Q: The target is the transcriptional regulatory protein SrrA, from an uncultured Oscillibacter species, and the binder is a 68-residue minibinder.

Target sequence, possibly a single domain: MMELVSRVRALLRRAGQGAQRRTLSCGAVTLDHDRHEVRVSDQPVSLTLKEYDLLHFLVRNPGMVFTREKLLSDVWGYDYEGGTRTVDVHVQTLRQKLGESAKIIQTVRGVGYRAGEGRT

Starting binder sequence: SYENMSRSEQEAYRRQKIKETKAEIKTIKDFIKNLKAQGEEDEDNRYDIELMKSYLKEAKAELRQLQQ

This is the structural model for those sequences.
């Protein structure tokens, strides 16, 4: 009984959280999660599924620093057998596709990555 | 799993991994070129260049292993 109530509460939190995060923005970058679409200054940008998932994960948690290991497990999954190099290569690809908005993806040297509006 | 594959399936898997690793090497080389073009005086660019150089070394080693 208690586990079912906990599961129902978790589902309700996710539904409410999902509605609040259907459209996310960070600087000039906007994400439409229902359509898996990204725009930079209102211009569409074509991302692969994993490029989108990585960007979305960072932007939905603004200011939080994630290690490469955490990003790998949460974005690629616990059973993904590739290495953390995959994360860094995807970050570089995202930065190239985001152009001048690449600054929203910040490297925290020795730790990992975070999303935030860049510094001038 | 790999060990449950036939010999023919194992060879196809290896050929696909070679193709993927070669593509990654090209991608990393392109990143290094583009970062250098943005200016090596930028400390963050230098950091990214050195990181990509280390990954290039790793990917080349993986390719050599696959091609043995």
């Amino acid at each position: 009984m208690m586990e079912l109530v906990s599961r129902v509460r978790a589902l309700l939190r996710r539904a409410g959280q999902g509605a609040q995060r259907r459209t996310l923005s960070c600087g000039a970058v906007t994400l439409d999660h229902d359509r898996h679409e990204v725009r930079v200054s209102d211009q569409p940008v074509s991302l692969t599924l994993k490029e989108y998932d990585l960007l979305h994960f960072l932007v939905r948690n603004p200011g939080m620093v994630f290690t490469r290991e955490k990003l790998l497990s949460d974005v690629w999954g616990y059973d993904y057998e590739g290495g953390t190099r995959t994360v860094d290569v995807h970050v570089q690809t995202l930065r190239q596709k985001l152009g001048e908005s690449a600054k929203i993806i910040q490297t925290v040297r020795g730790v990992g990555y975070r999303a935030g509006e860049g510094r001038t | 799993s790999y060990e449950n594959m036939s010999r023919s399936e194992q060879e196809a898997y290896r050929r696909q991994k070679i193709k993927e690793t070669k593509a990654e090497i090209k991608t990393i080389k392109d990143f290094i070129k583009n970062l250098k073009a943005q200016g090596e005086e930028d400390e963050d660019n230098r950091y990214d260049i050195e990181l990509m150089k280390s990954y290039l070394k790793e990917a080349k080693a993986e390719l050599r292993q696959l091609q043995q």

How does the binder sit?

A: It lays two helices against the target. From the first, Glu24 forms a salt bridge with target Arg85, and Phe31 rests on Val89, Gln92, Thr93 and Gln96. Along the second, binder Glu43, Asp44 and Tyr47 gather around the target's loop residue Arg109, and Asp48 reaches Gln92 and Arg95. Binder Leu51, Met52 and Tyr55 cover target Asp88, while Glu58 and Glu62 pair with Arg85. All structures and binding effects here are model predictions, so experiments might show something different.

Q: With this design as the template, what does p.Leu51Glu do to the binder?

A: It is predicted to destabilize the complex greatly. Leu51 lies against target Asp88, and a glutamate there would probably bring two negative charges together. The variant has no reliable pose, so that repulsion is an inference. The template stays.

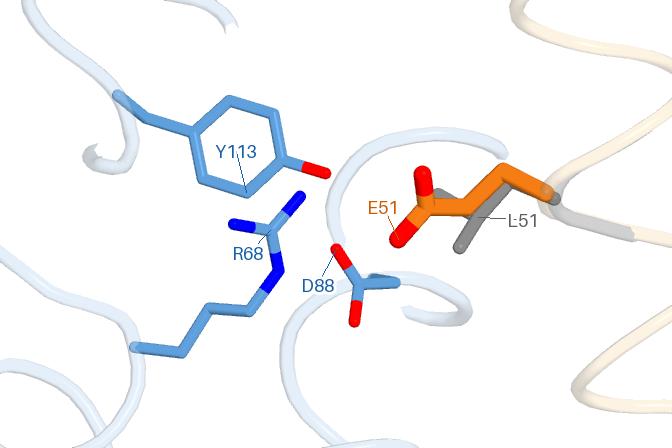
The p.Leu51Glu change laid onto the template's pose near target Arg68, Asp88 and Tyr113, with the old side chain gray, the new one orange and target residues blue. Only one of the repeated predictions is pictured each time, with dashes for its possible hydrogen bonds; only those that persist from model to model count as bonds in the text.

Q: What about p.Glu24Val with p.Ala59Gly?

A: The pair is computed to be strongly unfavorable, and no dependable pose emerges. Valine cannot replace the salt bridge from Glu24 to target Arg85. Ala59 only grazes that arginine, but glycine may loosen the second helix, so either change could be responsible.

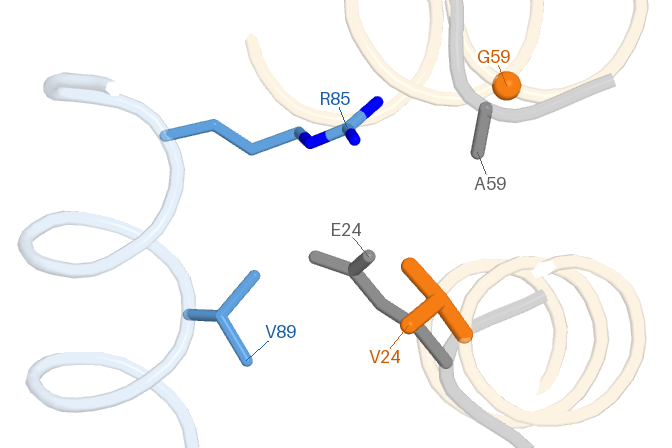
The p.Glu24Val and p.Ala59Gly changes, with target Arg85 and Val89.

Q: And p.Glu24Arg with p.Ala59Ser, at the same positions?

A: This variant is predicted to bind more weakly than the template. Arg24 lies against target Arg85, putting like charges where a salt bridge stood, which plausibly explains the loss. Ser59 stays as marginal as the alanine, and a new contact between binder Leu35 and target Gln92 does not compensate.

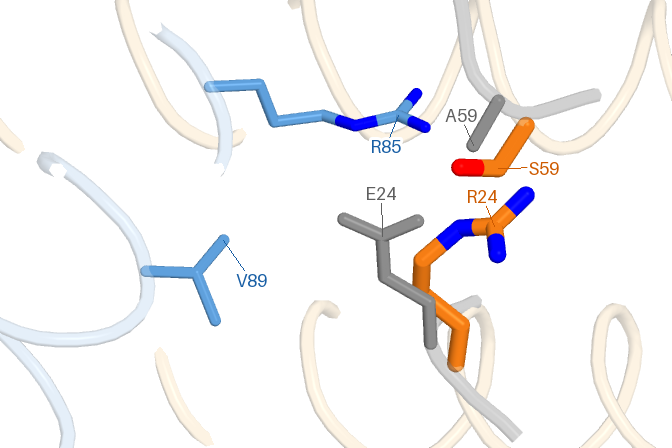
The p.Glu24Arg and p.Ala59Ser changes beside target Arg85 and Val89.

Q: How do p.Ala59Met and p.Glu62Ala fare together?

A: They are predicted to destabilize the complex severely. Alanine removes the charge that pairs Glu62 with target Arg85, and methionine adds bulk near the same arginine. Without a trustworthy pose, lost attraction and crowding both remain possible causes.

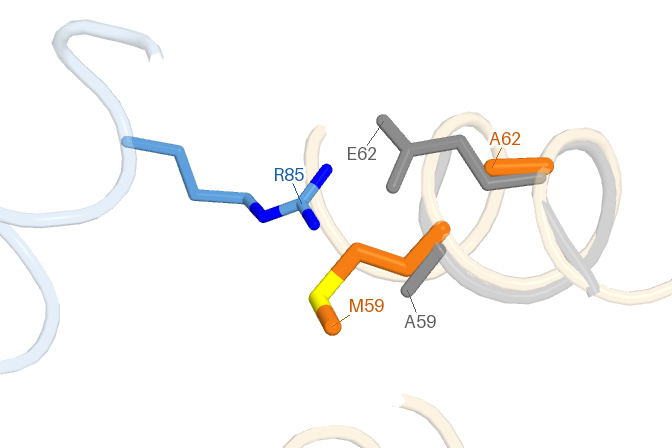
The p.Ala59Met and p.Glu62Ala changes laid onto the template's pose, with target Arg85.

Q: What happens with p.Lys26Ala and p.Tyr55His?

A: The variant is predicted to bind far more tightly and becomes the template. Binder position 26 has no lasting target contact either way. His55 does what the tyrosine does, lying against target Arg85 and Asp88 and hydrogen bonding to Asp88. Elsewhere, binder Ile28 gains contact with Val89, while Asp48 loses its hydrogen bond to Gln92. The smaller ring may let the helices settle closer, and alanine favors helix formation, but neither change can take the credit alone.

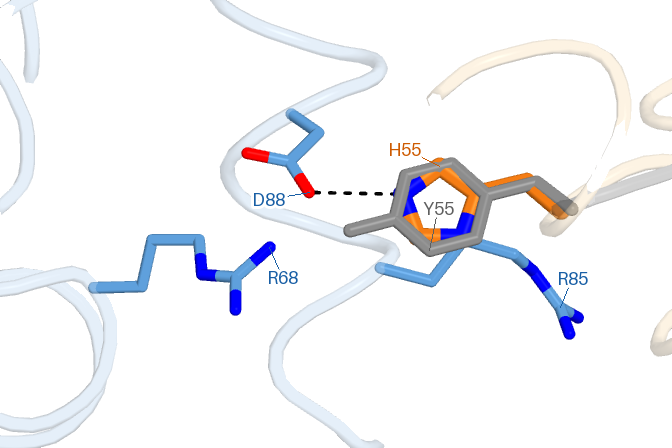
The p.Tyr55His change, with target Arg68, Arg85 and Asp88.

Q: On that template, what do p.Gln38Glu and p.Asp48Glu do?

A: Together they are computed to be favorable, and both are carried forward. Glu48 keeps the salt bridge to target Arg95 and adds hydrogen bonds to Gln92 and Thr107, probably because it reaches one carbon farther than aspartate. Binder residue 38 makes no steady contact before or after. The contacts point to position 48, although no variant separates the two.

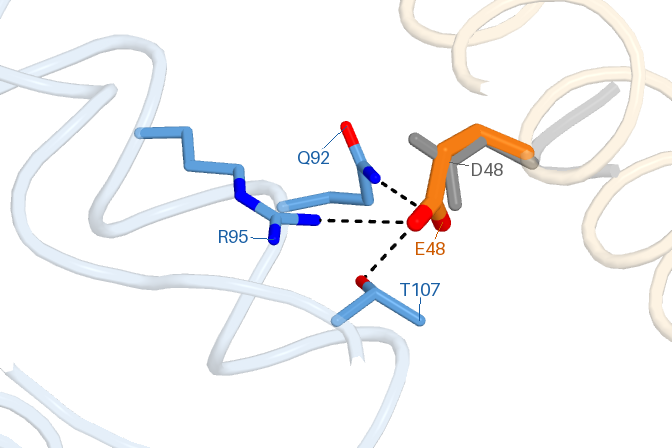
The p.Asp48Glu change among target Gln92, Arg95 and Thr107.

Q: What is the effect of p.Leu51Met with p.Glu58Arg?

A: Much weaker binding is predicted, so the template stands. Met51 still rests on target Asp88, whereas Arg58 gives up the glutamate's salt bridge and scarcely reaches Arg85. The charge reversal may matter, but so may exchanging branched leucine for a more flexible chain.

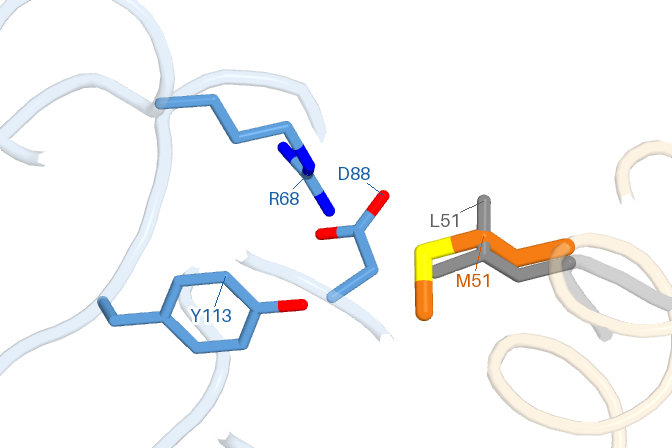
The p.Leu51Met change near target Arg68, Asp88 and Tyr113.

Q: And p.Leu51His alone?

A: It is computed to be unfavorable. Histidine trades leucine's packing against target Asp88 for a hydrogen bond to it. Since glutamate and the methionine-containing variant also lose ground, leucine's shape and nonpolar surface may suit this spot better than a polar partner does.

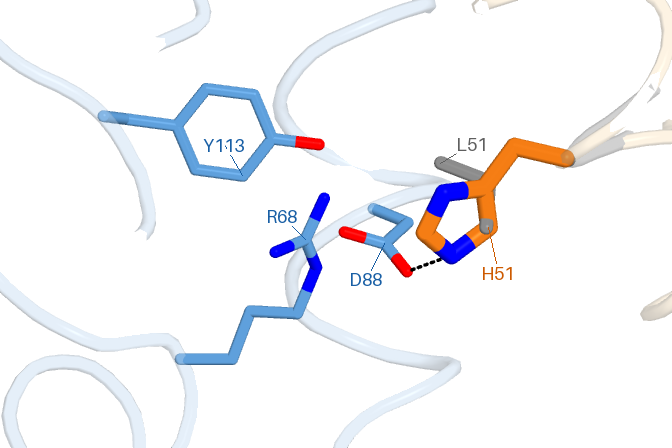
The p.Leu51His change, with target Arg68, Asp88 and Tyr113.

Q: In the first helix, what does p.Phe31Ile do?

A: It is predicted to stabilize the complex and joins the template. Ile31 keeps the contacts with target Val89, Gln92 and Thr93 but lets go of Gln96, which now hydrogen bonds to binder Asn34. A compact hydrophobic side chain seems sufficient for this patch, and removing the ring may make room for the polar pairing.

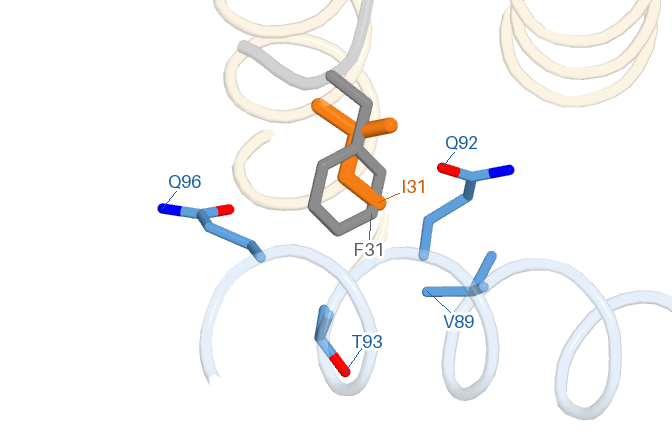
The p.Phe31Ile change against target Val89, Gln92, Thr93 and Gln96.

Q: What about p.Glu43Asp with p.Met52Phe?

A: The pair is computed to be roughly neutral and is not kept. Asp43 preserves the salt bridge to target Arg109 and adds a backbone hydrogen bond with it. Phe52 extends methionine's contacts with Asp88 and Gln92 to Val89. Binder Tyr13 also gains a hydrogen bond to target Glu81, but Leu51 comes away from Asp88, so gains and losses may cancel.

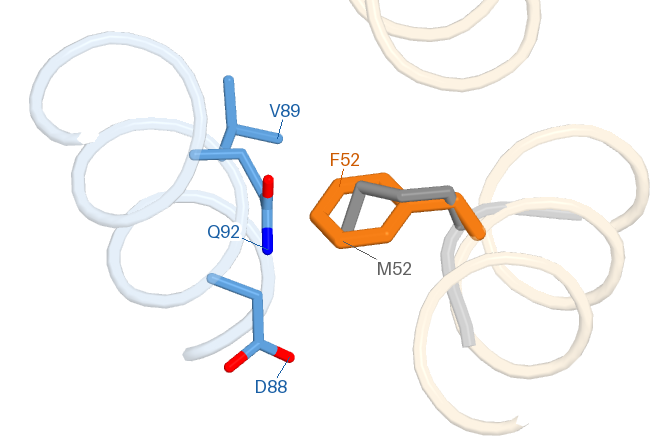
The p.Met52Phe change, with target Asp88, Val89 and Gln92.

Q: Does p.Asp30Tyr make a difference?

A: Predicted binding is essentially unchanged, and the template stays. Asp30 only brushes target Gln96, and tyrosine finds no steady partner. The position seems too peripheral for a large ring to help.

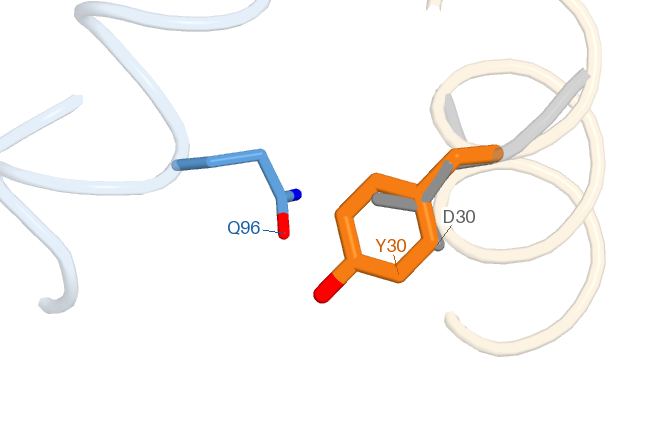
The p.Asp30Tyr change near target Gln96.

Q: How does p.Leu35Gln with p.Asp44Glu compare?

A: This variant is predicted to bind about as tightly as the template, which is retained. Gln35 turns a glancing contact with target Gln92 into a hydrogen bond, while Glu44 loses the aspartate's salt bridge to Arg109. One may offset the other, and keeping a charge evidently does not guarantee keeping its pairing.

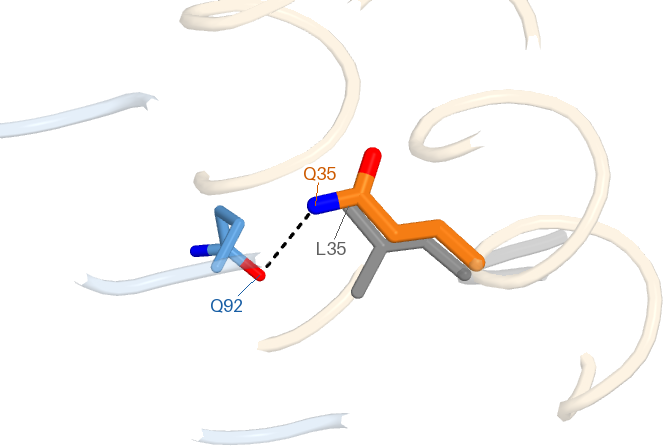
The p.Leu35Gln change beside target Gln92.

Q: What does p.Glu58Lys do?

A: It is computed to be about neutral and is not adopted. In the current template, Glu58 has only a faint contact with target Arg85, and so does lysine. With no salt bridge left to lose, the position tolerates a positive charge. That cautions against blaming charge alone for the earlier Arg58 variant, though its template differs.

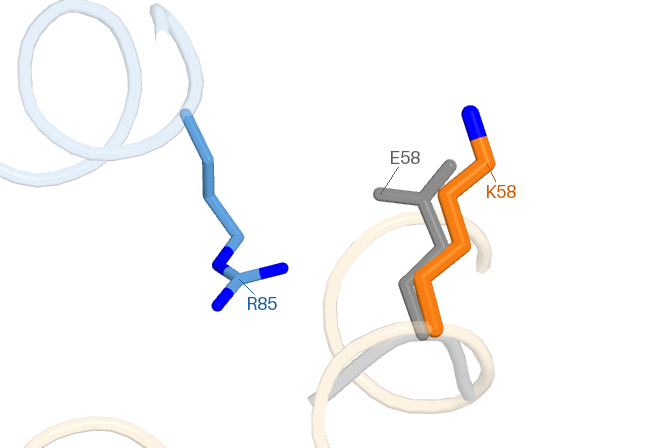
The p.Glu58Lys change, with target Arg85.

Q: And p.Glu48Gln with p.Glu62Lys?

A: These changes are predicted to destabilize the complex. Gln48 retains the hydrogen bonds to target Gln92 and Thr107 but loses the salt bridge to Arg95. Lys62 replaces the salt bridge to Arg85 with a nearby like charge. Both plausibly cost something, in unknown shares.

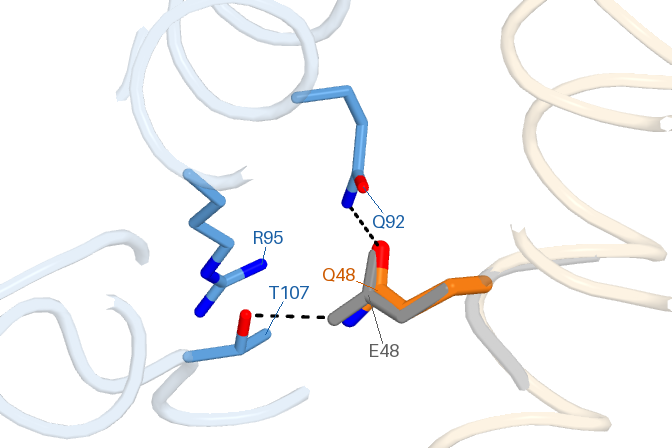
The p.Glu48Gln change, with target Gln92, Arg95 and Thr107.

Q: What comes of p.His55Met with p.Ala59Asp?

A: The variant is predicted to bind more weakly, so neither change is kept. Met55 still lies against target Arg85 and Asp88 and has a backbone hydrogen bond with Arg85, but the hydrogen bond to Asp88 is gone. Asp59 gains a salt bridge to Arg85. The lost bond may outweigh that gain, or aspartate may sit poorly within the helix.

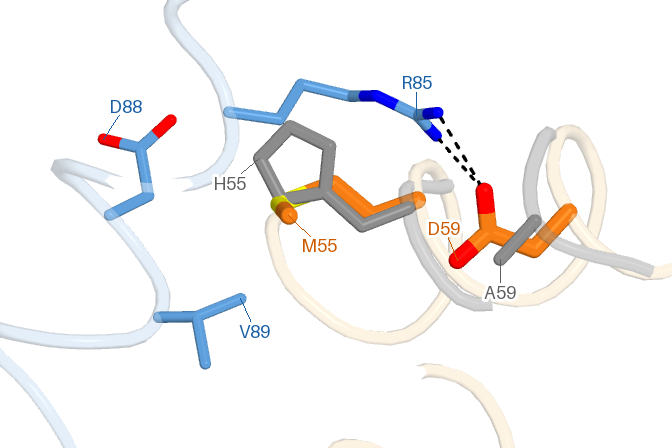
The p.His55Met and p.Ala59Asp changes near target Arg85, Asp88 and Val89.

Q: How about p.Asn34Tyr with p.Leu35Val?

A: Their computed effect is negligible, leaving the template as it is. Tyr34 keeps contact with target Gln96 but loses asparagine's hydrogen bond. Val35, like leucine, hardly meets Gln92, while binder Glu48 gains packing there. This edge of the interface appears to accept several arrangements.

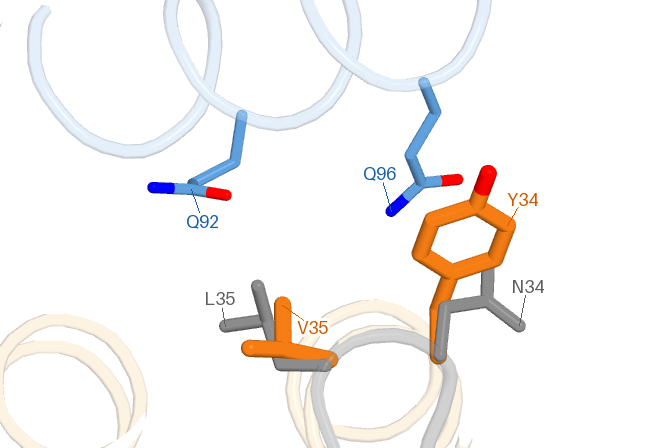
The p.Asn34Tyr and p.Leu35Val changes, with target Gln92 and Gln96.

Q: Which design comes out best overall?

A: It is the template carrying p.Lys26Ala, p.Phe31Ile, p.Gln38Glu, p.Asp48Glu and p.Tyr55His. It is predicted to bind far more tightly than the starting design, and its interface is modelled with confidence.

Final binder sequence: SYENMSRSEQEAYRRQKIKETKAEIATIKDIIKNLKAEGEEDEDNRYEIELMKSHLKEAKAELRQLQQ

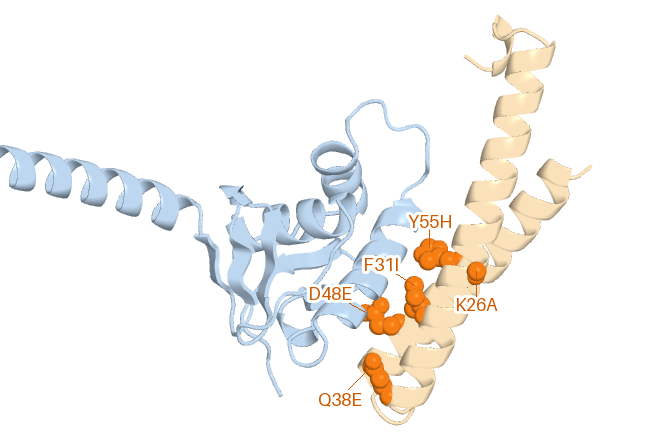
The whole final complex, with the target pale blue, the binder pale orange and side chains that differ from the start as orange spheres.

Q: What does this target want from a binder?

A: The predictions favor acidic side chains placed to meet its arginines: binder Glu24 and Glu62 for Arg85, Glu48 for Arg95, and Glu43 and Asp44 for Arg109, where Tyr47 also packs. Glutamate at 48 has the reach to engage target Gln92 and Thr107 as well.

Between these charges, they favor compact hydrophobic residues, with binder Ile28 and Ile31 over target Val89. Around target Asp88, they favor leucine at binder position 51, a sizeable nonpolar residue at 52, and a ring able to hydrogen bond, such as histidine, at 55. Binder positions 30, 34, 35 and 58 look more forgiving in the later templates.

The predictions argue against glutamate or histidine at 51, and against removing or reversing the charges at 24, 48 and 62, although that evidence comes from paired changes. Every variant replacing Ala59 also fares worse, always alongside another change, so alanine is the cautious choice there.